Reading a minibinder's interface with CopZ

The binder covers a patch of the Rhizobium copper resistance protein CopZ where helices carrying charged and hydrophobic side chains meet several loops. The loops present a phenylalanine, methionines, a pair of glutamates and a glycine-rich stretch.

Target sequence: MASLLSACEKAETIVPPPLELTSDAVDHFCGMNVLEHAGPKGQVILKNGGKPVWFSSSRDAVAFTRLPEEPKDIAAIYVSDMSHATSWEAPGSQNWVEADRAFFVVGSKVHGGMGAPETVPFSVRADAEEFAKKNGGRVSILGEIKDQDVLGTSTSAPASTEIESNG

Starting binder, 76 residues: SEEELRRRLEDIRARFLRAFAAGDKAAQKEILKEFEPLIKTGRTAYLLTRAVEAVEAGKKGETRAFDRRVIEGILN

The binder's third helix supplies most of the starting interface, reaching from target E69 and E70 past R59 and D60 to P117. Its fourth helix lies against target F29, C30, M32 and H37. All structures here are predicted, and every verdict on binding is computed from them rather than measured.

Round 1. Does the swap T49S, in helix 3, weaken or strengthen the binder's grip?

Result: It weakens the predicted grip. Binder T49 hydrogen-bonds to target S154 and rests against T155, whereas serine bonds to the backbone of target L151. Binder E62 also loses its hydrogen bond to target H37. Threonine's methyl group may provide packing and help aim the hydroxyl. The starting design stays.

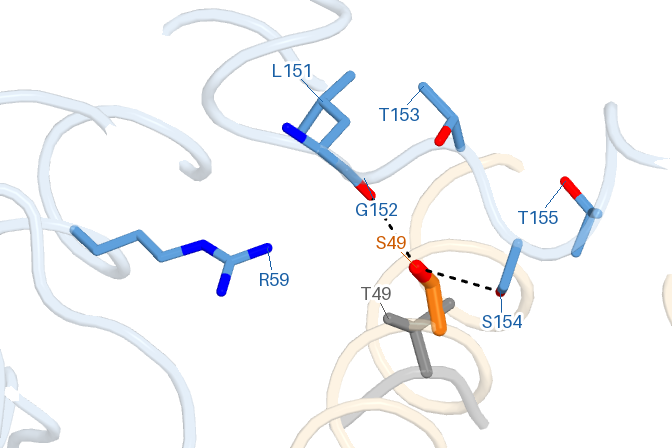
T49S, with the old side chain in gray, the new one in orange, and target residues including L151, S154 and T155 in blue. Here and below, any dashes link polar atoms that lie close in one sampled model; the description keeps to bonds found in a majority of the models.

Round 2. True or false: E53D, in helix 3, changes binding very little.

Result: False; predicted binding deteriorates. Aspartate keeps the salt bridge to target R59 and the contact with P117, but hydrogen bonds from binder E62 to target H37 and from binder R69 to the target F29 backbone disappear. Reaching the same partner with a shorter side chain may tug the binder out of position. E53 stays.

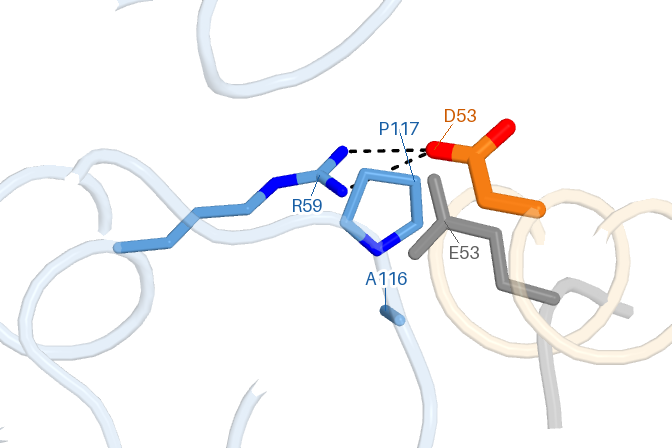
E53D beside target R59, A116 and P117.

Round 3. Claim: E62Q, in helix 4, makes a better binder. Agree or disagree?

Result: Disagree; it is predicted to be about equal. Glutamate lies against target M32, H37 and M114 and hydrogen-bonds to H37, while neutral glutamine only grazes M114. Helix 4 loses other contacts too, but binder L48 and T49 gain packing against target T155 and G152, respectively, which may compensate. The swap is not kept.

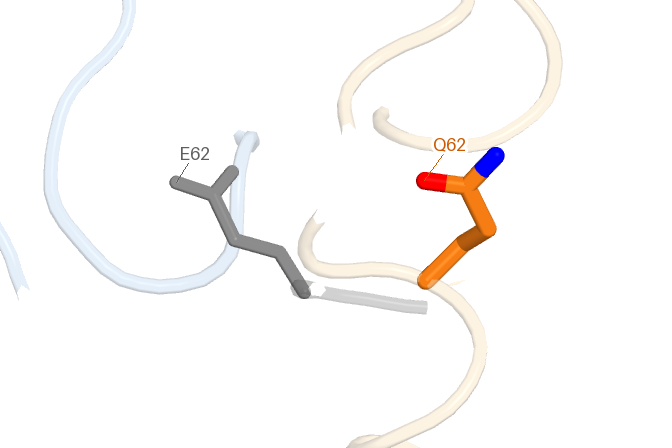
E62Q, with the old binder laid onto the new pose and no target residue near enough to draw.

Round 4. If L17F were made in helix 1, would the binder lose grip?

Result: No, its modelled grip would tighten greatly. Neither residue makes lasting contact with the target. Elsewhere, binder R43 settles against target E70, and binder R50 gains a hydrogen bond to the target M114 backbone. The larger ring may adjust how the binder's helices sit together, improving the interface indirectly. L17F is carried forward.

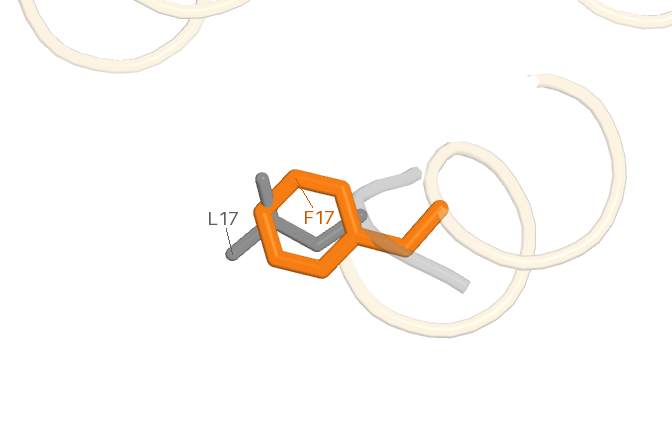
L17F, with no target residue close enough to show.

Round 5. Do R64L and R69M together, both in helix 4, weaken or strengthen the grip?

Result: They strengthen it in the prediction. Position 64 has no stable target contact before or after. Binder R69 hydrogen-bonds to the backbone of target H28 and F29 and leans on C30, while methionine just brushes F29 and C30. These thinner contacts do not explain the gain, and neither swap can be credited alone. Both are kept.

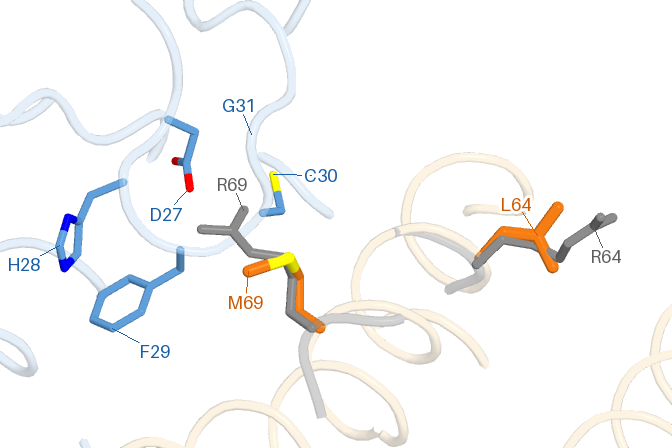
R64L and R69M, with target residues including H28, F29 and C30.

Round 6. True or false: compared with the best design so far, A54L in helix 3 changes binding very little.

Result: False; computed binding worsens. Alanine sits at the edge of target M114. Leucine reaches target G115, and binder R50 loses its hydrogen bond to the target G113 backbone. The extra bulk may crowd this loop, so A54 remains.

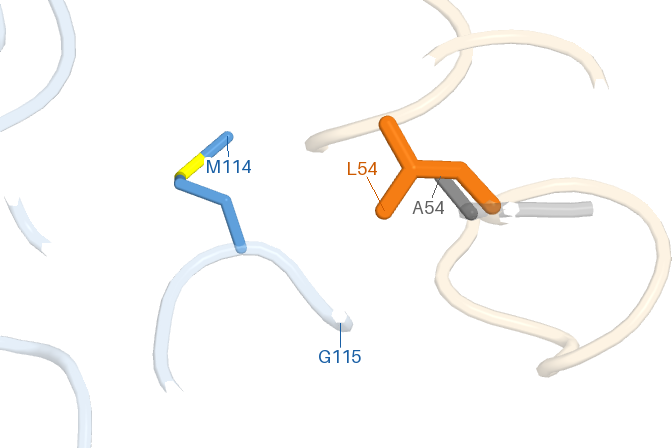
A54L next to target M114 and G115.

Round 7. Claim: A45M, in helix 3, improves on the best design so far. Agree or disagree?

Result: Disagree; expected binding is about the same. Alanine skims target A157, and the longer methionine lies against S154. Meanwhile, packing is lost between binder R43 and target E69, and between binder E62 and target M32. The changes may cancel out, and the swap is set aside.

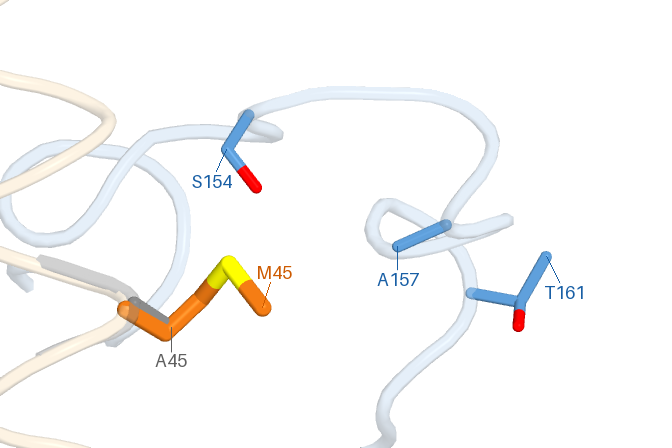
A45M with target S154, A157 and T161.

Round 8. Would M69I, in helix 4, cost the binder grip?

Result: Yes, its predicted grip would loosen sharply. Isoleucine presses on target C30, where methionine lightly touches both F29 and C30. The binder shifts, and its E62 comes away from target M32 and H37. Isoleucine branches near the backbone and may fit less easily here than flexible methionine or arginine. M69 stays.

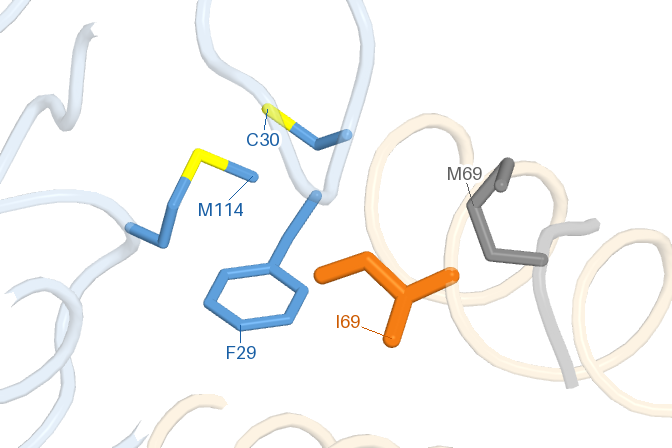
M69I near target F29, C30 and M114.

Round 9. Does pairing A57G in helix 3 with E62S in helix 4 weaken or strengthen the grip?

Result: It weakens the modelled grip. Glycine gives up alanine's faint contact with target G115, serine loses glutamate's hold on target M32, H37 and M114, and the binder moves. Lost contacts or glycine's tendency to loosen helices could be responsible, but the pair does not separate them. Neither swap is kept.

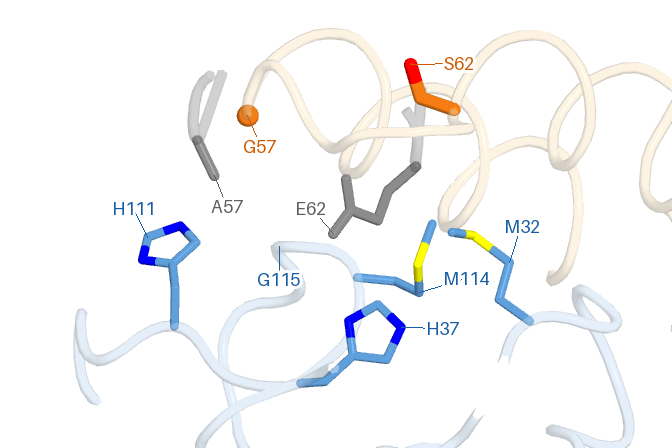
A57G and E62S, with target residues including M32, H37, M114 and G115.

Round 10. True or false: L47A, in helix 3, makes little difference to binding.

Result: False; predicted binding deteriorates greatly. Leucine sits against the ring of target F29, which alanine no longer reaches. The binder changes position, losing packing from its R43 to target E69 and from its E62 to target M32 and H37. The hydrophobic contact with F29 probably helps seat the wider interface. L47 is retained.

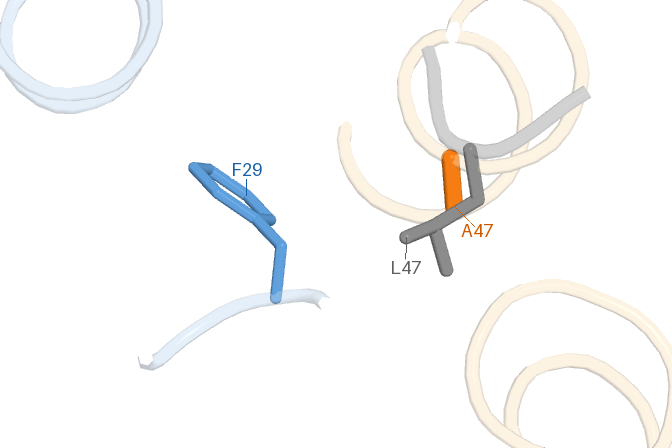
L47A opposite target F29.

Round 11. Claim: R50Y, in helix 3, gives a better binder. Agree or disagree?

Result: Disagree; it is predicted to bind far worse. Despite lying near the positive charge of target R59, arginine forms a salt bridge with target D60 and hydrogen-bonds to the backbone of G113 and M114. Tyrosine hydrogen-bonds to D60 and lies against D60, M114 and A116, but loses the charge pairing and backbone bonds. Added packing appears to be a poor substitute, and R50 stays.

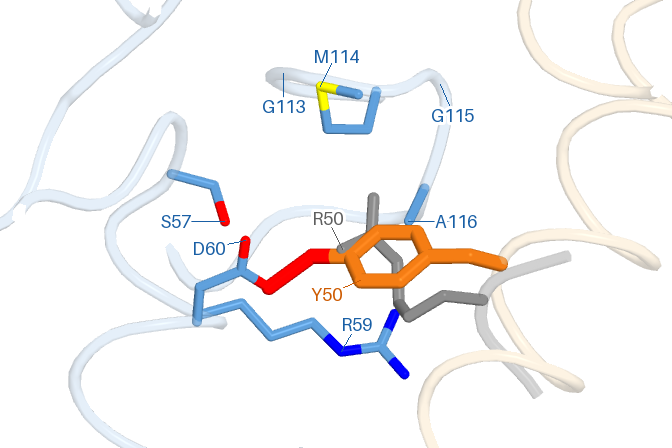
R50Y among target residues including R59, D60, G113, M114 and A116.

Round 12. If E36I were made in helix 2, would the binder lose grip?

Result: Yes, its computed grip would loosen greatly. Glutamate only skims target S156, and isoleucine only skims T155. Yet the binder shifts, losing packing from its R43 to target E69 and from its E62 to target M32. The faint local contacts do not account for so large a drop. E36 remains.

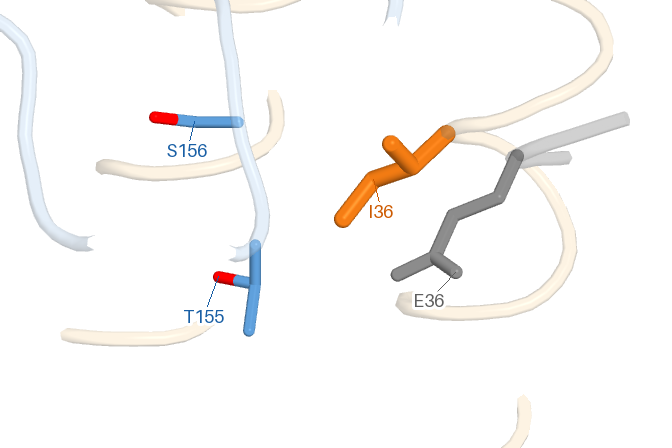
E36I beside target T155 and S156.

Round 13. Does L47Y, in helix 3, weaken or strengthen the grip?

Result: It weakens the predicted grip. Tyrosine preserves leucine's contact with target F29 and adds a hydrogen bond to its backbone. However, the binder moves, and its E62 loses packing against target M32 and H37. Taken with L47A, this suggests a site where alanine is too small and tyrosine too bulky or polar. Leucine stays.

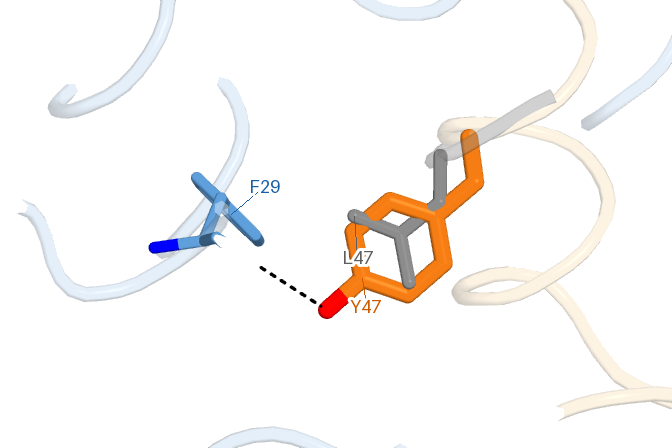
L47Y with target F29.

Round 14. True or false: Y46I and E53L together, both in helix 3, change binding very little.

Result: False; predicted binding is far worse. Binder Y46 nestles among target F29, R59, D60, A63, L67 and L151, hydrogen-bonding to R59 and D60. Binder E53 pairs with the charge of target R59 and rests on P117. The variant cannot be placed reliably, so its contacts are unknown. Losing the ring and these polar partners plausibly matters, though neither swap is isolated. Both are dropped.

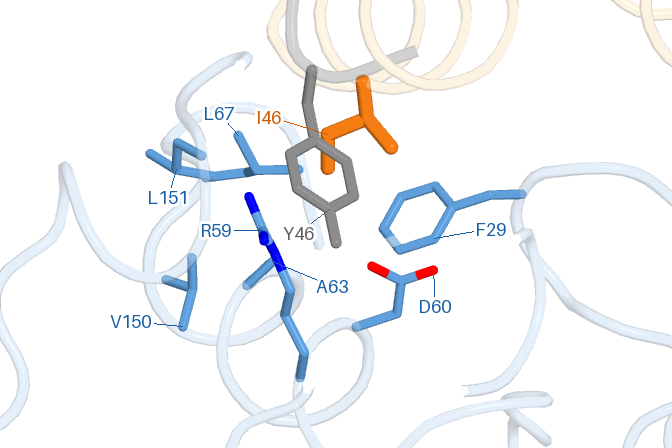
Y46I amid target residues including F29, D60, A63, L67 and L151.

Round 15. Claim: E62F, in helix 4, beats the best design so far. Agree or disagree?

Result: Disagree; it is expected to bind worse. Phenylalanine keeps contact with target M114 but loses M32 and H37. Binder M69 gains packing against target F29, while binder F66 parts from target C30 and M114. Since glutamine also loses H37 with little effect in an earlier design, the ring's disturbance of its neighbors may be the larger problem. E62 stays.

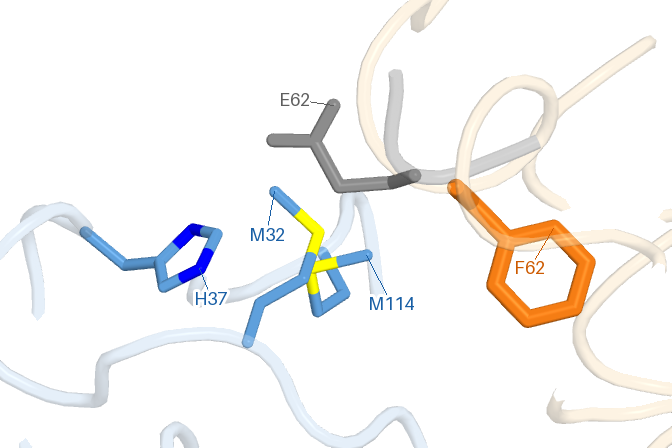
E62F facing target M32, H37 and M114.

Round 16. Would G61E, in helix 4, cost the binder grip?

Result: No, its predicted grip would tighten. Both residues merely brush target M32. Binder R50 loses its backbone hydrogen bonds to target G113 and M114, but binder K59 gains one to G113. Binder E53 and A57 also settle against target A116 and G115, respectively. Replacing flexible glycine may steady the helix and reseat nearby residues on this loop. G61E is kept.

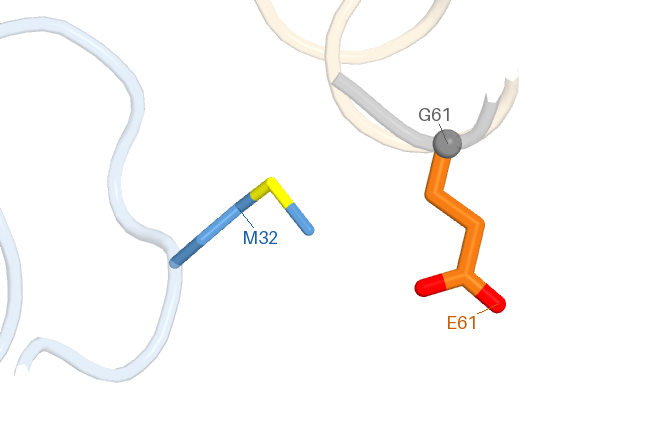
G61E near target M32.

The best design overall carries L17F, G61E, R64L and R69M. It is predicted to bind far better than the start, with a confidently modelled interface.

Final binder: SEEELRRRLEDIRARFFRAFAAGDKAAQKEILKEFEPLIKTGRTAYLLTRAVEAVEAGKKEETLAFDRMVIEGILN

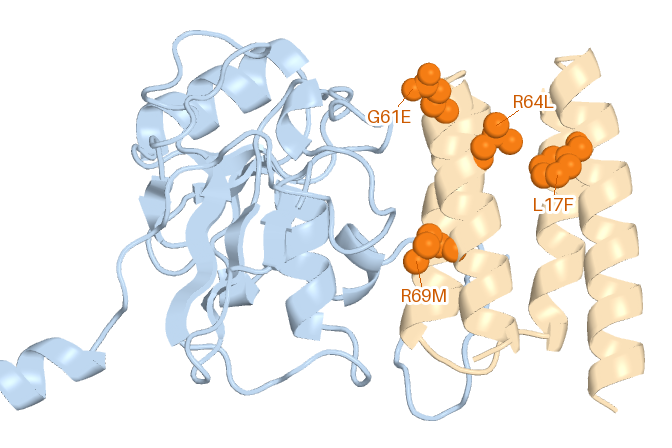
The whole final complex, with the target in pale blue, the binder in pale orange and side chains that differ from the start as orange spheres.

The predictions favor a binder anchored by helix 3. They prefer a medium-sized hydrophobic leucine at 47 against target F29, arginine at 50 for target D60, glutamate's reach at 53 for target R59, and threonine at 49 for target S154. Binder Y46 fills a largely hydrophobic site while bonding to target D60, although it is never changed alone. Binder G42 and R43 engage target E69, with R43 also pairing with E70.

In helix 4, the predictions favor glutamate at 62, with glutamine tolerated in the starting design, and flexible methionine over isoleucine at 69. They also reward phenylalanine at 17, glutamate at 61, and L64 with M69, all with little direct target contact. They disfavor added bulk at binder 54, isoleucine at 36, and the aromatic replacements tried at 47, 50 and 62, even where these add a contact.